# Side-chain changes in a nanobody against a TusA family sulfurtransferase

The target is a sulfurtransferase TusA family protein from the Terrabacteria group, possibly a single domain of it.

Target sequence: MVEVDARGLQCPEPVMLTLAAIKEHPDEEIQVLVSSAIPRDNVERMSKKRGKQVTIAEEGSDFRLTLN

Starting nanobody, numbered sequentially along the chain: EVQLVESGGGLVQAGDSLRLSCTASGRTSSIVNAAWFRQAPGKEREFVSVIMLVLGRTDYADSVRGRFSISADSAKNTVYLQMNSLKPEDTAVYYCAVSTPYGTRGVHRPEYYGHWGQGTQVTVSS

Predicted structure:
């Protein structure tokens, strides 16, 4: 499992970090932390275009996206 | 595994410039952030500069901002620290460090970095 901590980062930085993790770890579960809905939606959209299944959970005011 | 080798240190006069190099080998594609720290005799290791390679951002300690510049050459797996207008207070062993976690929270702390070079001495005489 690889974690991407993108909390507090602004567009496009959460997508940039997540994409780097996908490219380096294509066969591993990736978990992405973001602080708001806009990066949540952008990371989800990019990840699905890359062939990932995405599950989203709320963690307080943050979001955890699990990419498989 | 990642190995780091620093070079470029030396003895210079106040006002001079030096360029430090840090060359990475091994699993270099996993490197997310690269940083320079320094340690003067009797002091704790302190943050100097970071380049966040995935994001293309840099940051500096206030004491070196405007005088030092960090850069990277990905084709050579090398990170540079250009040090201008050197002062005796800059005298220290300079360490290169890299981190593999994806993120930027904590990049100023030594605990964030899992791989370190052996250090290169920089001495600035008055």
């Amino acid at each position: 499992m690889v974690e991407v901590d993108a909390r507090g980062l602004q567009c496009p930085e959460p997508v940039m970090l997540t994409l780097a993790a996908i490219k380096e770890h294509p066969d591993e579960e990736i978990q992405v932390l973001v602080s708001s809905a806009i990066p949540r939606d952008n990371v989800e959209r990019m990840s699905k275009k890359r062939g990932k299944q995405v599950t989203i959970a709320e963690e307080g005011s943050d979001f955890r996206l699990t990419l498989n | 595994e990642v190995q780091l080798v620093e070079s470029g240190g030396g003895l210079v006069q106040a006002g001079d410039s030096l360029r430090l190099s840090c060359t990475a080998s091994g699993r270099t594609s996993s490197i997310v952030n690269a940083a320079w720290f320094r340690q003067a005799p009797g002091k704790e290791r302190e943050f100097v500069s970071v380049i966040m390679l995935v994001l293309g951002r840099t940051d500096y300690a206030d004491s070196v901002r405007g005088r030092f510049s960090i850069s990277a050459d990905s084709a050579k797996n090398t990170v540079y620290l250009q040090m201008n207008s050197l002062k005796p207070e800059d005298t220290a062993v300079y360490y290169c460090a890299v981190s593999t976690p994806y993120g930027t929270r904590g990049v100023h702390r030594p605990e964030y970095y899992g791989h370190w070079g052996q250090g290169t001495q920089v001495t600035v005489s008055s």

All structures and outcomes here are model predictions, with no experimental test behind them.

## Serine 30 to threonine, tyrosine 102 to phenylalanine

Changing the binder's serine 30 to threonine and tyrosine 102 to phenylalanine has a strongly negative predicted effect. The starting design remains the reference, the best design so far.

In CDR1, Ser30 and Thr30 both only graze the target's Glu24. In CDR3, Tyr102 lies against the target's Val2, Val4, Ala20, Ala21 and His25, makes a backbone-to-backbone hydrogen bond with Asp5, and also hydrogen bonds to His25. Phenylalanine, lacking the hydroxyl, keeps everything except the His25 bond. That loss is a plausible cause, although two changes are mixed here.

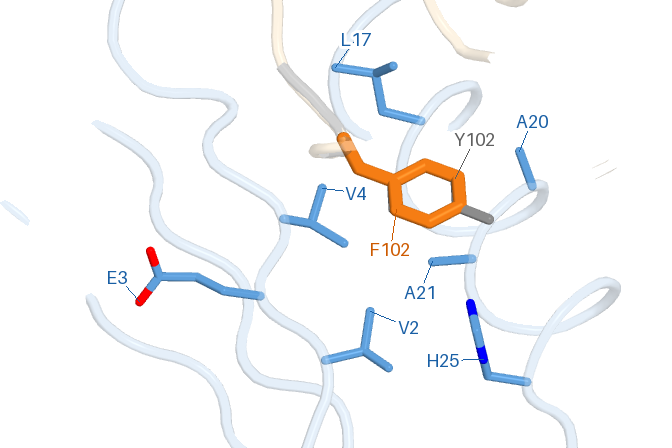
Tyrosine 102 to phenylalanine, with the old side chain gray, the new one orange, and target residues including Val2, Val4 and His25 blue. Only one of the repeated predictions is pictured each time, with dashes for its possible hydrogen bonds; the description keeps to bonds found in a majority of the models.

## Tyrosine 102 to serine

Tyrosine 102 to serine gives a far poorer predicted binder. The nanobody can no longer be placed reliably on the target. Serine has a hydroxyl but is much too short to fill the space between the target's strand valines and helix alanines, so a hydroxyl without the ring appears insufficient.

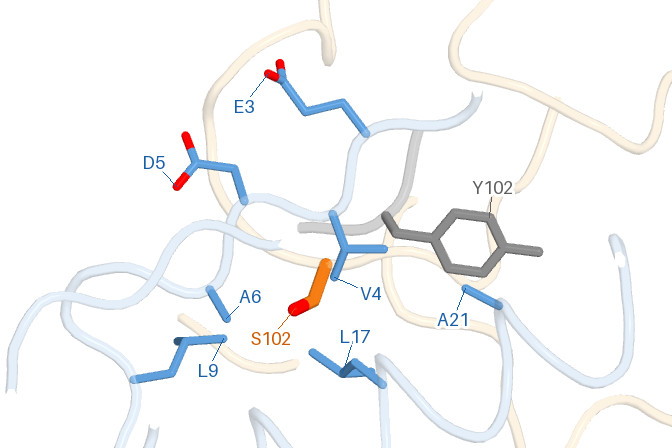
Tyrosine 102 to serine, with the target's Val4, Asp5, Leu17 and Ala21.

## Serine 29 to lysine

With serine 29 changed to lysine, the variant is inferior by the score. Ser29, in CDR1, hydrogen bonds to Glu24 on the target's helix, whereas Lys29 hardly reaches it. Opposite charges do not guarantee a salt bridge: the long, flexible lysine seems to fit this spot less well than a short hydrogen-bond donor.

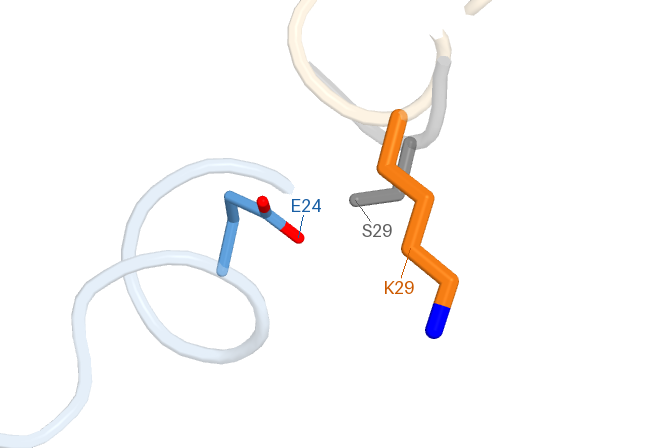
Serine 29 to lysine, with the target's Glu24.

## Serine 29 to arginine, arginine 105 to lysine

The predicted effect of serine 29 to arginine with arginine 105 to lysine is strongly negative. Arg29 does form a salt bridge with the target's Glu24. In CDR3, however, Lys105 loses the bridge that Arg105 made with the target's Asp5, while staying near the like-charged Arg7. The nanobody also shifts, and its Tyr102 loses the hydrogen bond to His25. One new ion pair apparently cannot offset these losses, whichever change triggers the shift.

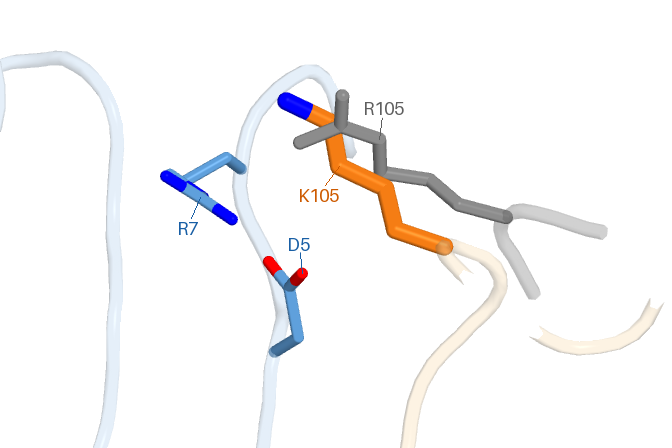
Arginine 105 to lysine, with the target's Asp5 and Arg7.

## Serine 29 to arginine, tyrosine 102 to methionine

Pairing serine 29 to arginine with tyrosine 102 to methionine is far inferior by the score. The binding mode becomes uncertain, so neither new residue can be assigned contacts. Methionine is hydrophobic but has neither a flat ring nor a hydroxyl for the target's His25, which may explain the result, though Arg29 could contribute.

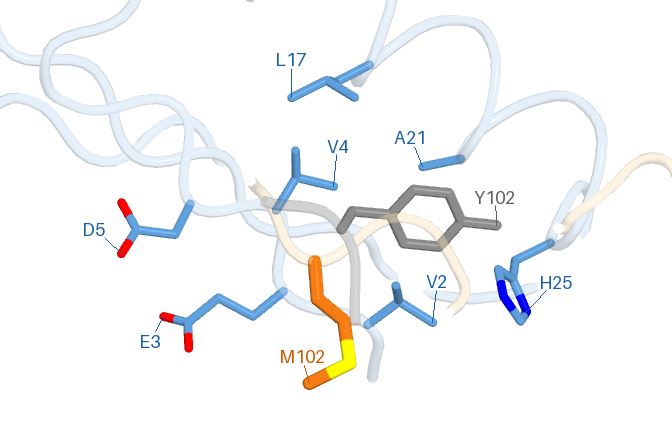
Tyrosine 102 to methionine, with the target's Val2, Val4, Ala21 and His25.

## Tyrosine 102 to threonine, glycine 103 to asparagine

A much poorer predicted binder results from tyrosine 102 to threonine and glycine 103 to asparagine. No dependable placement emerges. Threonine offers little of the ring's surface. Gly103 sits lightly against the target's Asp5 and Leu17, and adding a side chain there may crowd the loop or restrict its backbone.

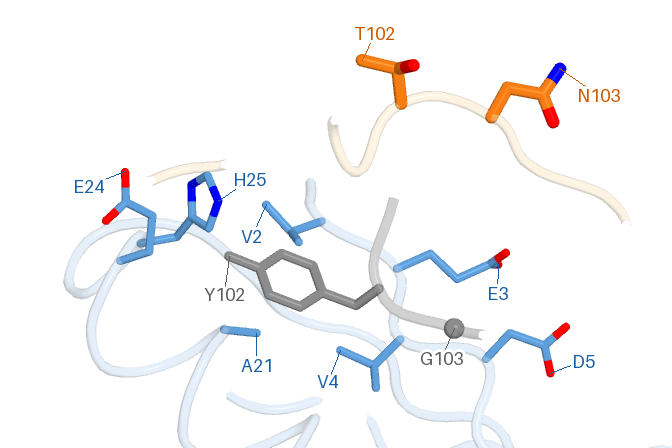
Tyrosine 102 to threonine and glycine 103 to asparagine, overlaid on the earlier design's pose, with the target's Val4, Asp5 and His25.

## Serine 29 to threonine, leucine 55 to phenylalanine

Serine 29 to threonine together with leucine 55 to phenylalanine has a large negative predicted effect. In the reference, Ser29 bonds to the target's Glu24, and Leu55 in CDR2 rests on the target's helix at Glu13, Met16 and Leu17. The variant has no convincing docked arrangement. Both changes preserve chemical character while adding bulk, so shape may be the problem at either position.

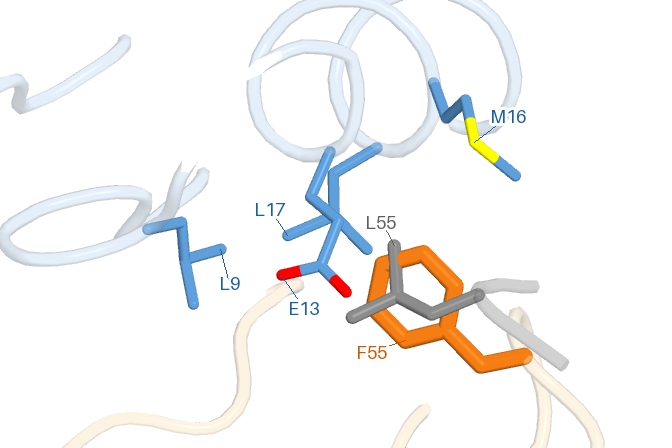
Leucine 55 to phenylalanine, with the target's Leu9, Glu13, Met16 and Leu17.

## Threonine 104 to valine, proline 110 to glutamate

Threonine 104 to valine with proline 110 to glutamate is superior by the score, and this variant becomes the reference.

Both positions lie in CDR3. Thr104 only brushes the target's Asp5 and Leu9, while Val104, with a methyl in place of the hydroxyl, settles against Leu9. Position 110 has no lasting contact with the target before or after. The gain could come from the hydrophobic contact, from an indirect effect of Glu110 on the loop, or from both.

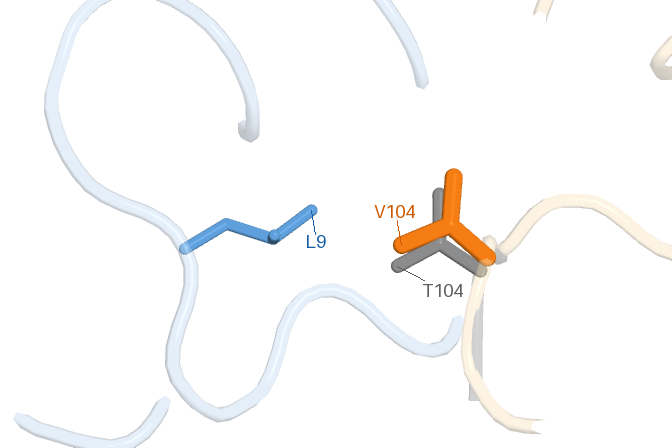
Threonine 104 to valine, with the target's Leu9.

## Tyrosine 102 to phenylalanine

On its own, tyrosine 102 to phenylalanine makes a far poorer predicted binder. Phe102 keeps all the ring contacts and the backbone bond to the target's Asp5, and even adds contact with Glu24. Only the hydrogen bond to His25 disappears. Because this variant isolates the removal of the hydroxyl, it is good evidence that the site needs this polar group as well as the ring.

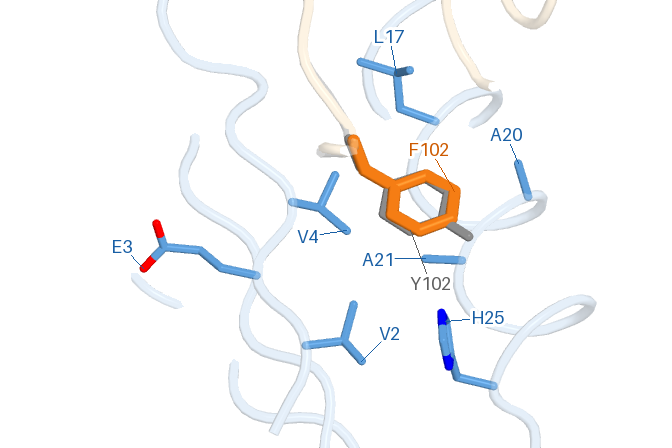
Tyrosine 102 to phenylalanine, with the target's Val2, Val4, Ala20, Ala21 and His25.

## Tyrosine 102 to leucine, arginine 105 to tyrosine

When tyrosine 102 goes to leucine and arginine 105 to tyrosine, the predicted effect is strongly negative. The complex is too uncertain for its contacts to be read. Leucine's side chain cannot hydrogen bond to the target's His25, and a neutral Tyr105 cannot form a salt bridge with Asp5, so two polar interactions are presumably lost together.

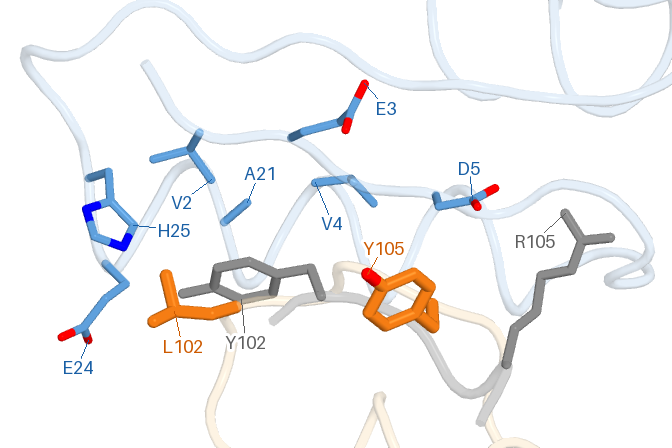
Tyrosine 102 to leucine and arginine 105 to tyrosine, with the target's Val4, Asp5 and His25.

## Serine 30 to alanine, tyrosine 102 to proline

The variant carrying serine 30 to alanine and tyrosine 102 to proline is far inferior by the score. It finds no trustworthy position on the target. Ser30 has only a faint contact with the target's Glu24 to lose, making proline the likelier cause. Proline removes the aromatic ring and the backbone NH, and constrains the chain just where it pairs with the target's Asp5.

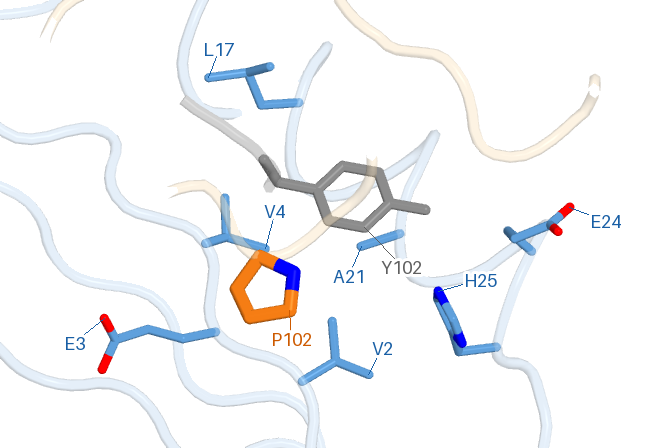
Tyrosine 102 to proline, overlaid on the earlier design's pose, with the target's Val2, Val4, Ala21 and His25.

## Tyrosine 102 to arginine, glycine 103 to alanine

Tyrosine 102 to arginine plus glycine 103 to alanine yields a much poorer predicted binder. Its placement is unresolved. Arginine brings a charge to a largely nonpolar patch of the target, and alanine adds a methyl where glycine lay close to the target's Asp5 and Leu17. Either could disturb CDR3.

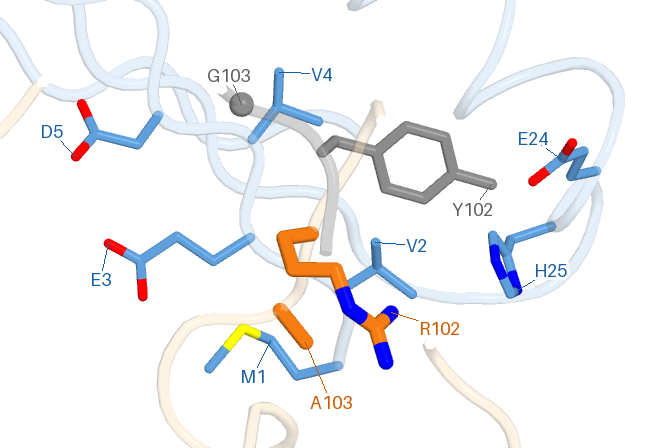
Tyrosine 102 to arginine and glycine 103 to alanine, with the target's Val2, Val4, Asp5 and His25.

## Serine 30 to isoleucine, valine 104 to threonine

For serine 30 to isoleucine with valine 104 to threonine, the predicted effect is positive. The new reference carries Ile30, the restored Thr104 and the earlier Glu110.

Ile30 makes firm contact with the target's Glu24, which serine only grazed. Glutamate has methylene groups that a hydrophobic neighbour can lean on. Thr104 returns to light contact with the target's Asp5 and Leu9, so the valine contact is evidently dispensable here. Ile30 is a plausible source of the gain, but it is not tested alone.

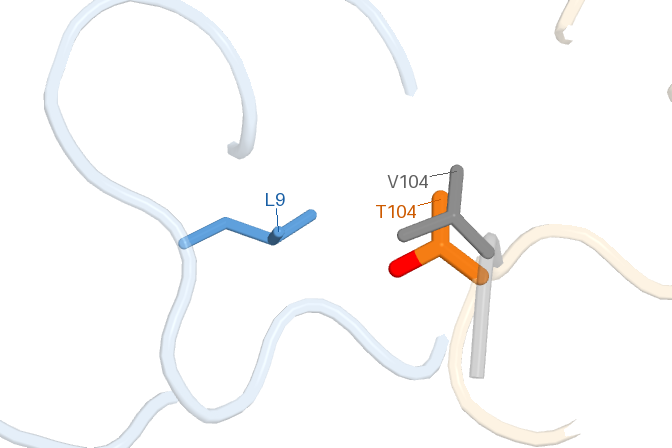
Valine 104 to threonine, with the target's Leu9.

## Valine 54 to threonine, arginine 105 to tyrosine

Combining valine 54 to threonine with arginine 105 to tyrosine is far inferior by the score. No reliable complex is predicted. Val54, in CDR2, covers the target's Leu17 and Ala20, a nonpolar surface that probably suits a hydroxyl poorly. In this reference Arg105 lies near the target's Arg7 and no longer bridges to Asp5, so loss of that bridge cannot be the explanation.

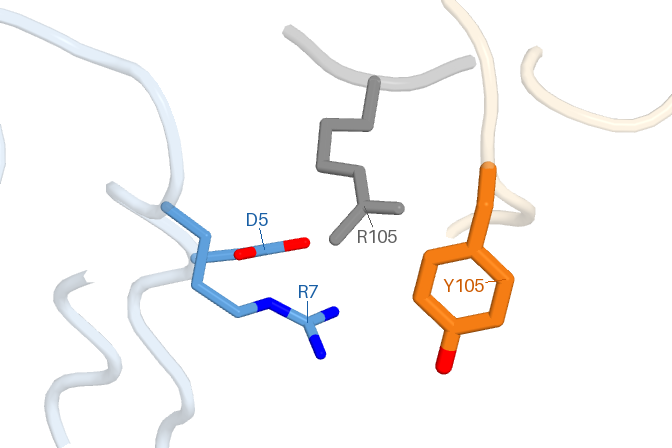
Arginine 105 to tyrosine, overlaid on the earlier design's pose, with the target's Asp5 and Arg7.

## Tyrosine 102 to arginine

As a single change, tyrosine 102 to arginine has a large negative predicted effect. The nanobody loses its well-defined position even with Gly103 intact. Arginine is long and can donate hydrogen bonds, but it appears unable to replace a neutral ring among the target's valines and alanines.

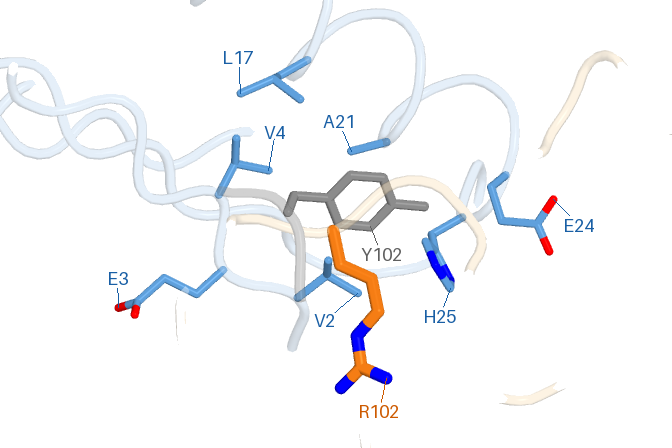
Tyrosine 102 to arginine, with the target's Val2, Val4, Ala21 and His25.

## Proline 101 to arginine

Proline 101 to arginine produces a better predicted binder, which becomes the reference. Neither residue makes a persistent contact with the target, so the contacts do not explain the gain. Position 101 directly precedes Tyr102 in CDR3, and one possibility is that releasing proline's backbone constraint helps the loop settle.

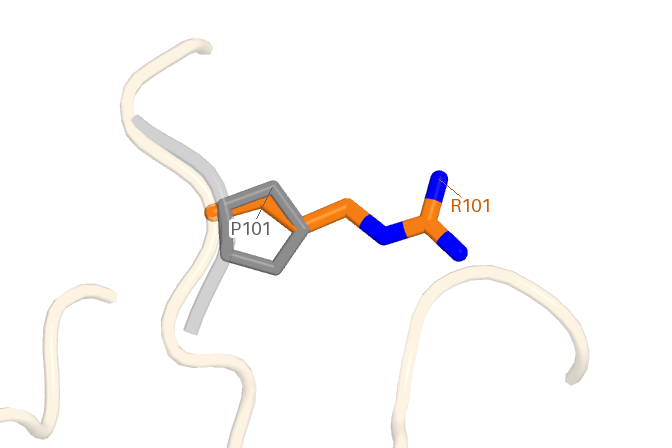
Proline 101 to arginine, with no target residue near enough to be drawn.

## Isoleucine 30 to leucine, tyrosine 102 to arginine

With isoleucine 30 changed to leucine and tyrosine 102 to arginine, the variant is far inferior by the score. Leu30 keeps the contact with the target's Glu24. This time Arg102 can be placed: it retains the backbone bond to Asp5 and lies against Val4, Ala21 and Glu24, but loses Val2, Ala20 and all contact with His25. These losses are the likely cause, consistent with the result for Arg102 alone.

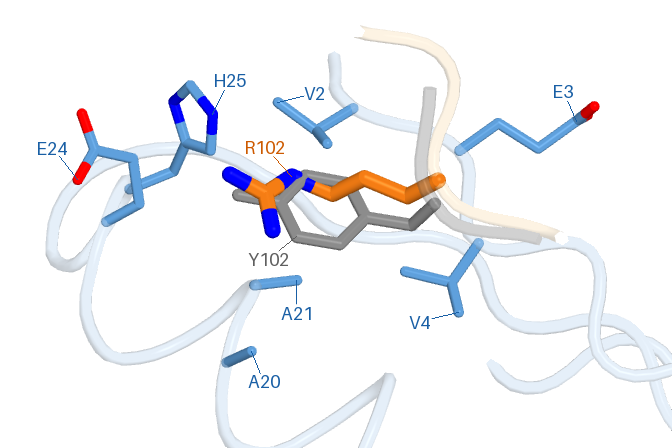
Tyrosine 102 to arginine, with the target's Val2, Val4, Ala21, Glu24 and His25.

## Valine 54 to isoleucine, arginine 101 to asparagine

The predicted effect is strongly negative for valine 54 to isoleucine with arginine 101 to asparagine. Ile54 meets the same target residues as Val54 does in this reference: Met16, Leu17 and Ala20. Asn101, like Arg101, makes no sustained contact. The contacts leave the drop unexplained, and either the extra bulk at 54 or an altered CDR3 could be responsible.

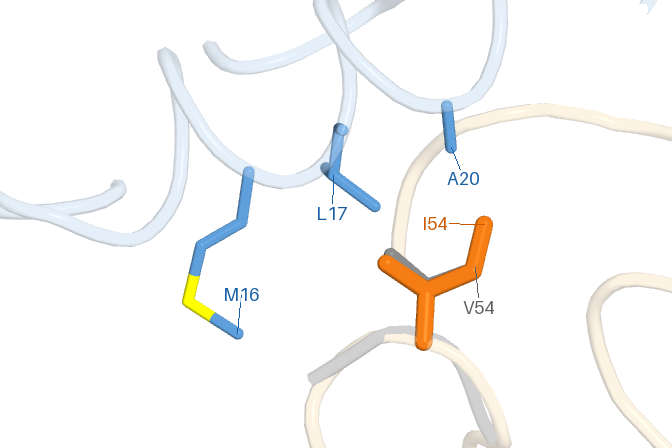
Valine 54 to isoleucine, with the target's Met16, Leu17 and Ala20.

## Glycine 103 to tyrosine, arginine 105 to tyrosine

Glycine 103 to tyrosine and arginine 105 to tyrosine together give a far poorer predicted binder. Both new rings lie against the target's Asp5. Gone are glycine's light touch on Leu17 and the contact of Arg105 with the target's Arg7. Removing that like-charge pairing might seem helpful, but two bulky rings may be poor partners for a small, charged aspartate.

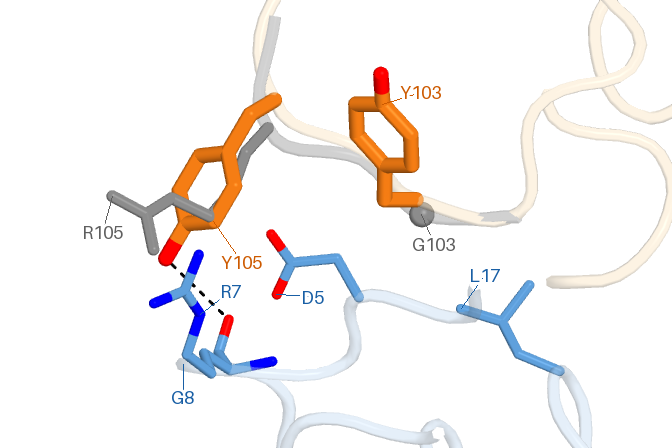
Arginine 105 to tyrosine and glycine 103 to tyrosine, with the target's Asp5, Arg7, Gly8 and Leu17.

## The best design

The best design overall carries serine 30 to isoleucine, proline 101 to arginine and proline 110 to glutamate. It is far superior to the start by the score, and its interface is predicted with confidence.

Final sequence: EVQLVESGGGLVQAGDSLRLSCTASGRTSIIVNAAWFRQAPGKEREFVSVIMLVLGRTDYADSVRGRFSISADSAKNTVYLQMNSLKPEDTAVYYCAVSTRYGTRGVHREEYYGHWGQGTQVTVSS

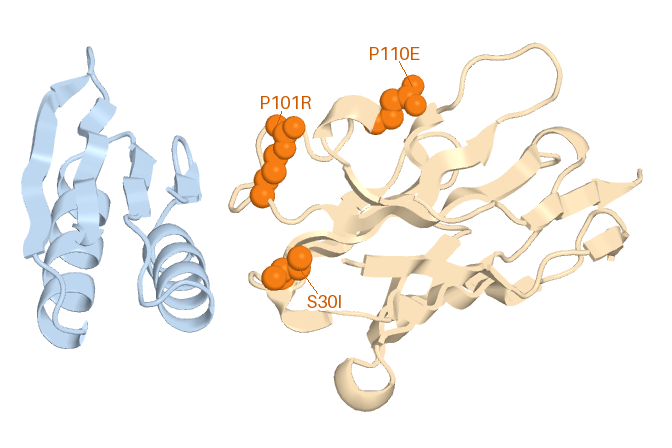
The final complex, with the target pale blue, the binder pale orange, and side chains that differ from the start as orange spheres.

## What this target wants from a binder

Above all, the predictions favor tyrosine at binder position 102. Its ring covers the target's Val2, Val4, Ala20, Ala21 and His25, its hydroxyl is the apparent partner for His25, and its backbone pairs with Asp5. Every variant that replaces it is a much poorer predicted binder.

Along the target's helix, the favored design sets the aliphatic Val54 and Leu55 against Met16 and Leu17, with Arg57 forming a salt bridge to Glu13. The target's Glu24 receives three kinds of contact: a salt bridge from the binder's unchanged Arg27, a hydrogen bond from the short Ser29, and nonpolar contact from Ile30.

In CDR3, the predictions favor arginine over proline at 101, despite its lack of direct contact. Glu110 is retained, though its separate contribution is unknown, and position 104 accommodates threonine or valine.

Avoid replacing Tyr102 or putting lysine at 29. The predictions also argue for keeping Val54, Leu55, Gly103 and Arg105, even with Arg105 beside the target's Arg7, but that advice is less certain because each is changed only alongside another residue.